Q: The target is the bacterial ribosomal silencing factor RsfS: MRENLAEAIQTNQAATEICSSILNSCKDAKGQDLKLLSISEISDVADYFVIVSGRSDRQVQGIANRILEDLAIRGIKPFSLEGLEKGHWVLMDFGDIVVHVFYEPQREYYDLEGLWAKAPRVAL

The starting antibody Fv, numbered sequentially along each chain, is: VH: EVQLVESGGGLVKPGGSLKLSCAASGFSISRHFMSWVRQTPEKRLEWVAMIYAFIDSAYYPDSVKGRFTISRDNAKNTLYLQMSSLRSEDTAMYYCARHEPSAGFAYWGQGTLVTVSS VL: DIQMTQSPASQSASLGESVTITCLASQTIDFLLAWYQQKPGKSPQLLIYAASSLYDGVPSRFSGSGSGTKFSFKISSLQAEDFVSYYCQQSGSSPPTFGGGTKLEIK

Co-folded model of the target and the binder:
């Protein structure tokens, strides 16, 4: 019981540190409307969404590539990477942490359902 | 290899219920946007449900909202569509489809036929 | 919901000819349009996404163009296997919606 709780606490802290690295990469790449959402209460398979926008397809690609480069220094690679070549919705699956890099108008289209507003936010 | 296999279709009377299944292999269903898309006898394609990747949030068009429920069992790697209060206009071939970011529906099953008739 | 008006509903053509199919969106969808082929008795197969990008393994005789509200799909040098049905689908706004389809018949 206590060993499982200690492992859960350690895993959450490690994910939070990886989230912080991703958030810094987004800020350094001048990403817009950056949010970190805790989804562990509504997901069996991931703990955090990082959501960020770019004003152009090239900026979206730049944000995504900066995240990849900075995490590669830490030895971290995504399980999957989708949408980078077009730069309008990049999905980066790091397991416990999932990153969405949107071209700005695309984000508005997909947020019409209010999904991002309903999840608990994590202080940046 | 990505595969999607639908089952559970059949003949049902108006007002009845039916639960469709879609067994997925070659990928983890929990990590992808998944949809049900139907094709009517007139060959028109209609999207009828979507479940988000990573979370169990679902979205429906007004035509089926309140009557259809999409869900998945991550341990079985299976997508479901619970249909209730069925109407004759729900008669269609029902496809399970995986949504690709920026690319639409790249993977489809072979479909399962639902016939709603007196 | 975004309405997709696809035309023509049917088209006759001969082998080796070219055909163009059109989809009109009721409001802007930027470039977020896909084209599908459906052979009889089969599920739809993705041919083109993001208006003009060929999906993996799709022959170069298929092409797409357009943005905003007007989109075109062209098959150059028609082959026998191309005389099937085609659909457009927008993904610019939820819910995704499909055009009414075009059945291509050999003359």
């Amino acid at each position: 019981m206590r060993e499982n709780l200690a492992e859960a606490i350690q895993t959450n802290q490690a994910a939070t540190e990886i989230c912080s690295s991703i958030l810094n990469s987004c800020k350094d790449a001048k990403g817009q409307d950056l949010k970190l959402l805790s989804i562990s209460e509504i997901s069996d398979v991931a703990d955090y969404f990082v959501i960020v926008s770019g004003r152009s397809d090239r900026q979206v690609q730049g944000i995504a590539n900066r995240i990849l480069e900075d995490l590669a220094i830490r030895g971290i690679k995504p399980f999957s990477l989708e949408g980078l070549e077009k730069g309008h919705w990049v999905l980066m699956d790091f397991g416990d942490i999932v990153v969405h890099v949107f071209y700005e108008p695309q984000r508005e289209y997909y947020d019409l359902e209010g999904l991002w507003a309903k999840a608990p936010r994590v202080a940046l | 290899e990505v595969q999607l296999v639908e089952s559970g279709g059949g003949l049902v009377k108006p007002g009845g219920s039916l639960k469709l299944s879609c067994a997925a292999s070659g990928f983890s269903i929990s990590r992808h946007f998944m949809s049900w898309v139907r094709q009517t006898p007139e060959k028109r394609l209609e999207w009828v449900a979507m479940i988000y990747a990573f979370i169990d949030s679902a979205y429906y068009p007004d035509s089926v909202k309140g009557r259809f429920t999409i869900s998945r069992d991550n341990a079985k790697n299976t997508l479901y569509l619970q249909m209730s209060s069925l109407r004759s206009e729900d008669t269609a071939m029902y496809y399970c489809a995986r949504h690709e970011p920026s690319a639409g529906f790249a993977y489809w099953g072979q479909g399962t036929l639902v016939t709603v008739s007196s | 919901d975004i309405q997709m008006t696809q035309s023509p509903a049917s088209q006759s053509a001969s082998l080796g000819e070219s055909v163009t199919i059109t989809c009109l969106a009721s409001q802007t969808i930027d470039f977020l349009l896909a084209w599908y082929q459906q052979k009889p008795g089969k599920s739809p197969q993705l041919l083109i996404y993001a208006a003009s990008s060929l999906y993996d393994g799709v022959p170069s005789r298929f092409s797409g163009s357009g943005s905003g509200t007007k989109f075109s799909f062209k098959i150059s040098s028609l082959q026998a296997e191309d005389f099937v049905s085609y659909y457009c689908q927008q993904s610019g706004s939820s819910p995704p919606t499909f055009g009414g389809g075009t059945k291509l018949e050999i003359k």

A: All structures and outcomes here are computed rather than measured, with changes in binding reflecting how a model judges each variant's interface.

Q: What does light F31L do in CDR-L1?

A: Predicted binding is essentially unchanged, so the starting design remains the template. Light Phe31 rests against the target's His88, while leucine finds no steady partner. That contact appears dispensable.

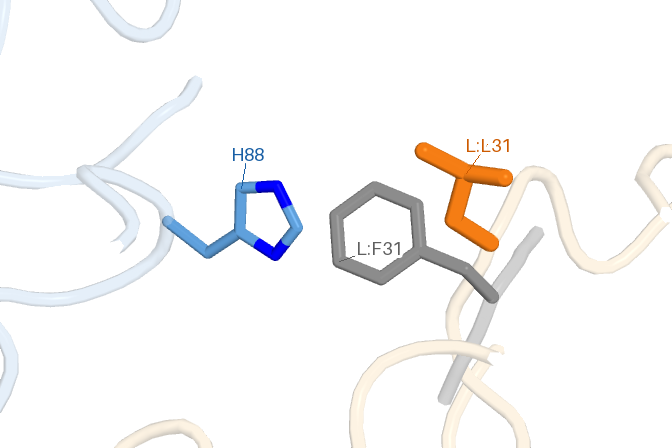
Light F31L near His88, with the old side chain gray, the new one orange and target residues blue. Each close-up shows one of several predicted models, with close polar atoms joined by dashes; the discussion ignores those that don't recur across predictions.

Q: What about heavy F54S/I55W in CDR-H2?

A: That is a large predicted loss. In the template, heavy Phe54 sits against the target's Val45, Phe49, Leu91, Asp93 and Val98, and heavy Ile55 meets Ile39, Ile42, Phe49 and Leu115. The variant cannot be placed reliably. Shrinking one residue and enlarging its neighbor may spoil the fit to this mostly hydrophobic patch.

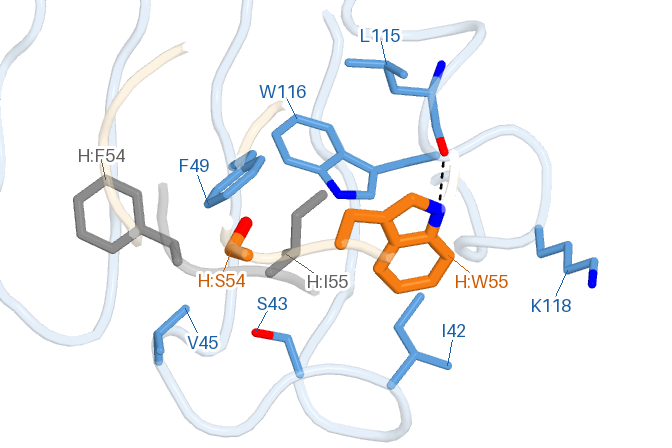
Heavy F54S/I55W beside target Ile42, Val45, Phe49 and Leu115.

Q: And heavy F54V alone?

A: It comes out behind in the prediction. Valine keeps the backbone hydrogen bond to the target's Ser43 and still touches Val45 and Phe49, but loses Leu91, Asp93 and Val98. It seems too short to replace the ring.

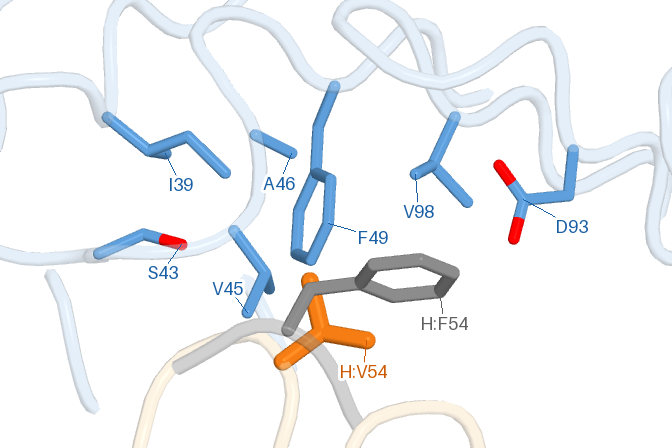
Heavy F54V with target Ser43, Val45, Phe49, Asp93 and Val98.

Q: How does heavy R31Y fare in CDR-H1?

A: It is expected to be a weaker binder. Arginine forms a salt bridge with the target's Asp93 and hydrogen bonds to the backbone of Val45 and Gly95. Tyrosine hydrogen bonds to Asp93 and leans on Val45 and Leu91, which apparently cannot replace the charge pairing and backbone bonds.

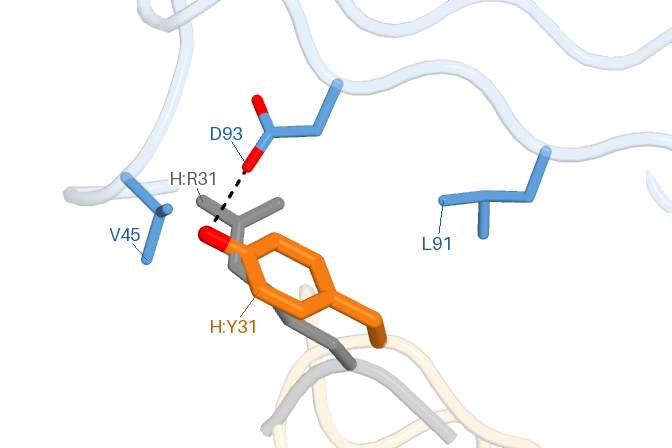
Heavy R31Y near target Val45, Leu91 and Asp93, with the old binder overlaid on the new pose.

Q: The next step combines heavy Y52F with light L32F/S52D. What happens?

A: This brings a predicted gain and becomes the template. Without its hydroxyl, heavy residue 52 in CDR-H2 touches the target's Leu112 as well as Leu115. Light Phe32 in CDR-L1 keeps leucine's contact with Gln106 and adds His88 and Tyr103. Light residue 52 in CDR-L2 has no steady partner before or after. Broader packing is a plausible cause, though no single edit can be credited.

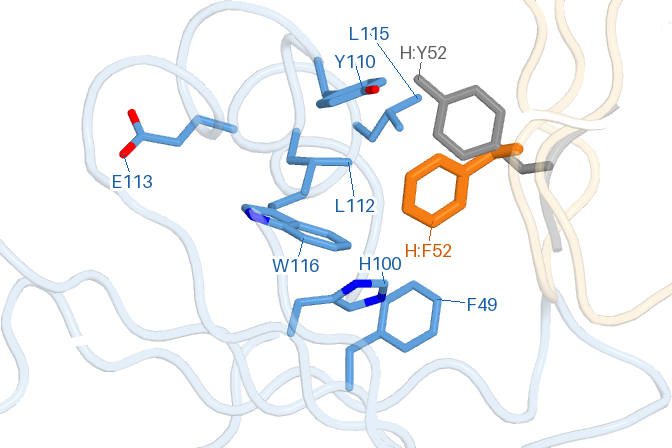
Heavy Y52F among target residues including Leu112 and Leu115.

Q: What follows from heavy I55W/P101L with light F32N?

A: The variant falls far behind in the prediction, with no dependable pose. The edits replace heavy Ile55 on the hydrophobic patch, heavy Pro101 of CDR-H3 against the target's Glu82, Trp89 and Leu91, and the newly added light ring. Any of them could be responsible.

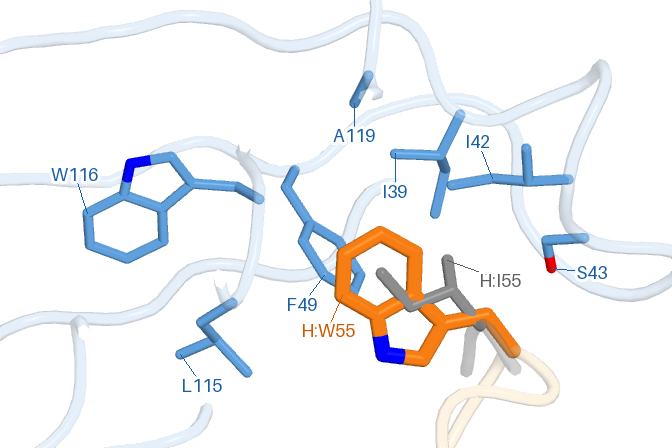
Heavy I55W beside target Ile39, Ile42 and Phe49.

Q: And heavy F54L/I55V with light S53R?

A: A much weaker binder is expected, and its placement is uncertain. Both heavy residues stay hydrophobic but shrink, perhaps underfilling the surface around the target's Phe49. Light Ser53 in CDR-L2 hydrogen bonds to the target's Lys86, so arginine there might also bring repulsion.

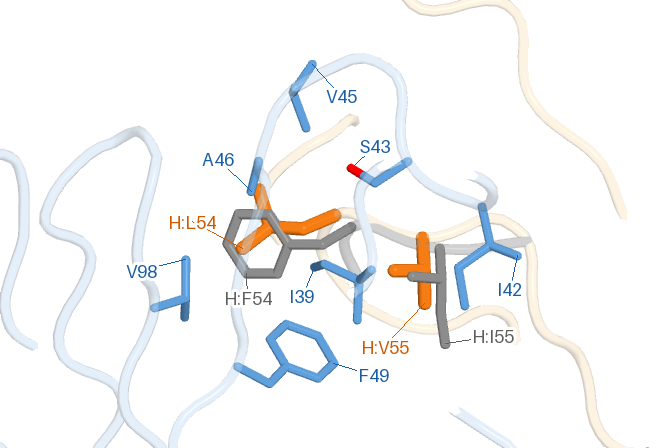
Heavy F54L/I55V near target Ile39, Ile42, Val45, Phe49 and Val98.

Q: Where does heavy R31Q/S102E with light Y49F land?

A: It lands behind the template in the prediction. Heavy Gln31 only grazes the target's Asp93, losing the salt bridge. In CDR-H3, Glu102 keeps serine's hydrogen bonds to the backbone of the target's His88 and Trp89 and adds one to Gly87. Light framework residue 49 lies against Lys86 either way. Losing arginine is a likely cause, consistent with R31Y.

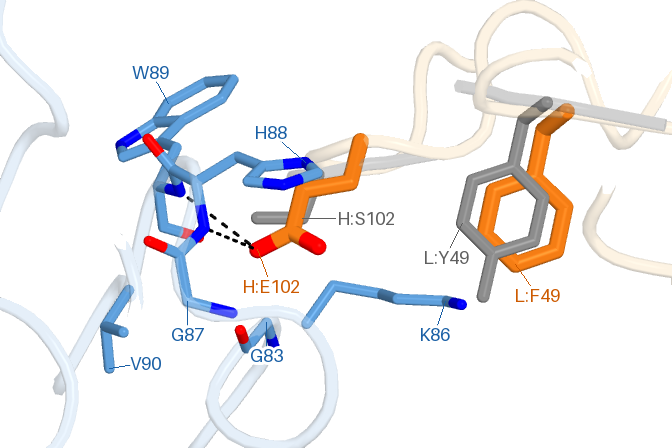
Heavy S102E and light Y49F near target Lys86, Gly87, His88 and Trp89.

Q: What does light P96I do in CDR-L3?

A: The result is a predicted loss. Proline packs against the target's helical Tyr109, whereas isoleucine hardly reaches it, and light Ser94 loses its Tyr109 contact too. The rigid proline may hold this loop in position.

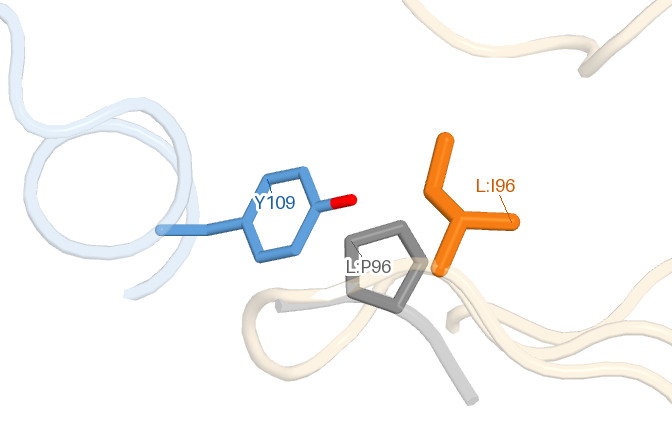
Light P96I beside target Tyr109.

Q: How about heavy S57D/S102T?

A: Weaker binding is expected. In CDR-H2, Asp57 trades serine's faint contact with the target's Leu115 for a salt bridge to Lys118. Heavy Thr102 touches Lys86 but loses the hydrogen bonds to the His88 and Trp89 backbone. Those bonds may be worth more than the new charge pair.

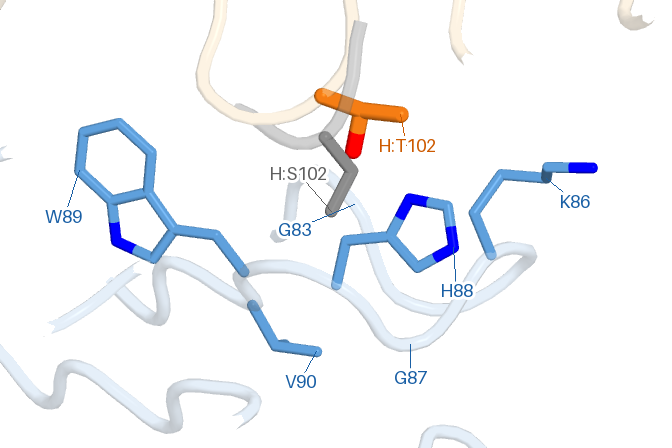
Heavy S102T near target Lys86, His88 and Trp89.

Q: What happens with heavy F54T?

A: The predicted loss is large. Threonine preserves the backbone bond to the target's Ser43, but of phenylalanine's packing partners only Phe49 remains. As with valine, a short side chain seems unable to cover this patch, and a polar hydroxyl probably suits it even less.

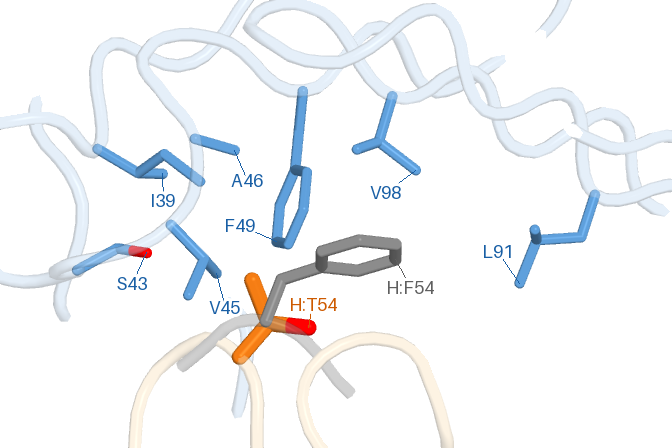
Heavy F54T with target Ser43, Val45, Phe49, Leu91 and Val98.

Q: And heavy A53F/E100Y/S102F?

A: It comes out far behind in the prediction, with no trustworthy pose. Ala53 in CDR-H2 just brushes the target's Phe49, Glu100 in CDR-H3 sits near the like-charged Glu82, and Ser102 bonds to the target's backbone. Three new rings may crowd the interface, outweighing any relief from charge repulsion.

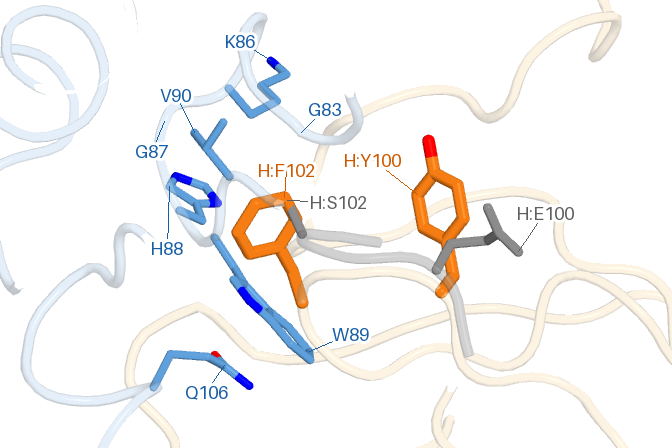
Heavy E100Y/S102F near target Lys86, His88, Trp89 and Gln106.

Q: What comes of light F31N/S93I?

A: This is expected to be a stronger binder and becomes the template. Light Asn31 gives up the ring's packing on the target's His88 and Tyr103, only skimming Lys86 and His88. Residue 93 in CDR-L3 grazes Tyr109 before and after. Light Ala50 newly meets Lys86, but the contacts do not clearly explain the gain.

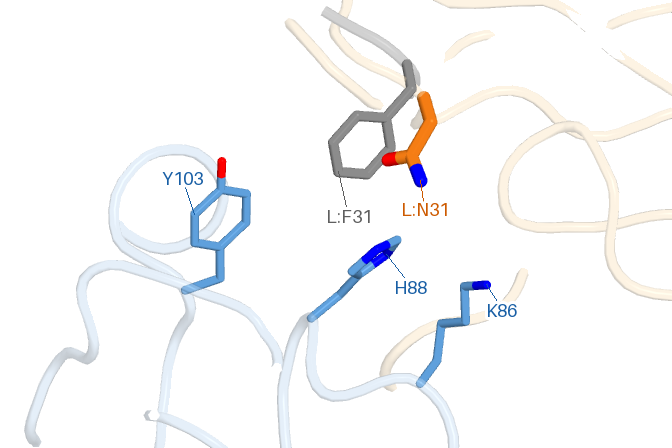
Light F31N near target Lys86, His88 and Tyr103.

Q: What does heavy F33L do in CDR-H1?

A: It comes out ahead in the prediction and is carried forward. Leucine keeps phenylalanine's contact with the target's Trp89 and adds Tyr110, while heavy Phe52 gains Phe49, Trp89 and His100. The smaller side chain may let that neighboring ring settle against the target's sheet.

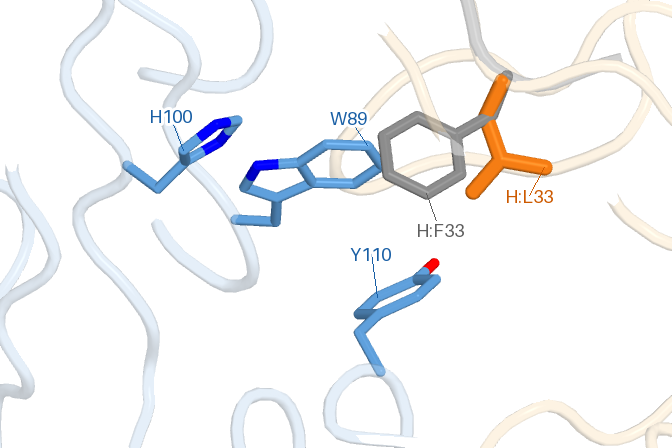
Heavy F33L with target Trp89, His100 and Tyr110.

Q: And heavy F52W/A53M with light S53V?

A: That gives a predicted loss. Heavy Trp52 gains the target's Leu115 but loses His100 and Trp116. Heavy Met53 reaches Trp89 and Leu91, while heavy Phe54 loses Leu91 and Asp93, and heavy Asp56 loses its backbone bond to Ile42. Light Val53 touches Lys86 without serine's hydrogen bond. The added bulk may displace CDR-H2.

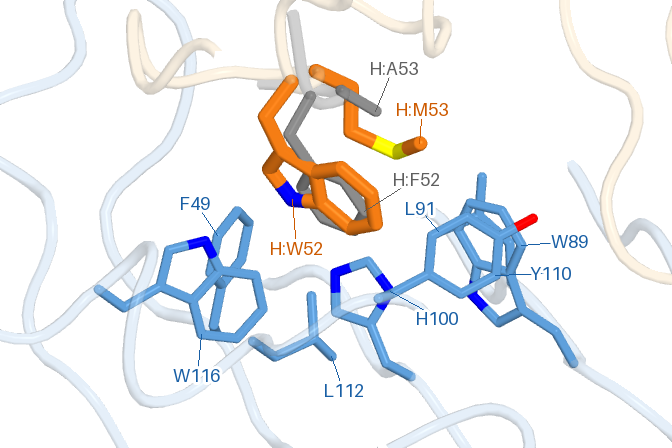
Heavy F52W/A53M among target Phe49, Trp89, Leu91, His100 and Trp116.

Q: Which design is best overall?

A: The template carrying heavy F33L/Y52F and light F31N/L32F/S52D/S93I shows a large predicted gain over the start, with a confidently modelled interface. Its sequence is: VH: EVQLVESGGGLVKPGGSLKLSCAASGFSISRHLMSWVRQTPEKRLEWVAMIFAFIDSAYYPDSVKGRFTISRDNAKNTLYLQMSSLRSEDTAMYYCARHEPSAGFAYWGQGTLVTVSS VL: DIQMTQSPASQSASLGESVTITCLASQTIDNFLAWYQQKPGKSPQLLIYAADSLYDGVPSRFSGSGSGTKFSFKISSLQAEDFVSYYCQQSGISPPTFGGGTKLEIK

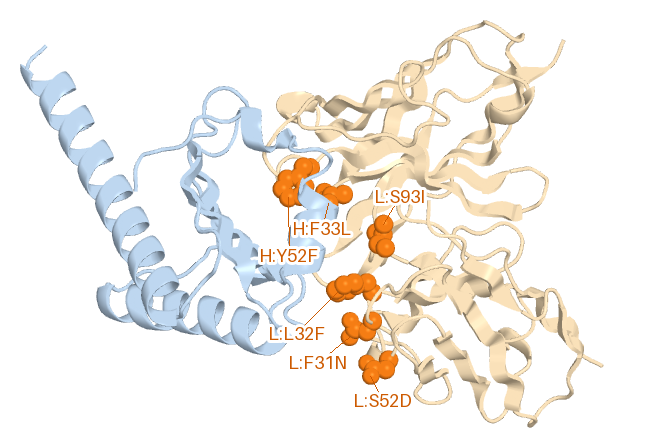
The final complex, with the target pale blue, the binder pale orange and changed side chains as orange spheres.

Q: What does this target want from a binder?

A: The predictions favor well-fitted hydrophobic side chains around the target's Phe49 and Trp89. Phenylalanine at heavy 54 and leucine at heavy 33 have support from single edits. Heavy Phe52, Ile55 and Pro101 complete that surface, and light Phe32 covers the target's His88 and Tyr103, though these were tested only in combinations.

Around this core, the predictions favor heavy Arg31 paired with the target's Asp93, heavy Ser102 bonding to the backbone of His88 and Trp89, and light Pro96 against Tyr109. Light 31 needs no ring. They disfavor shrinking heavy 54, removing the charge at heavy 31, and combinations that add bulk to CDR-H2 or CDR-H3.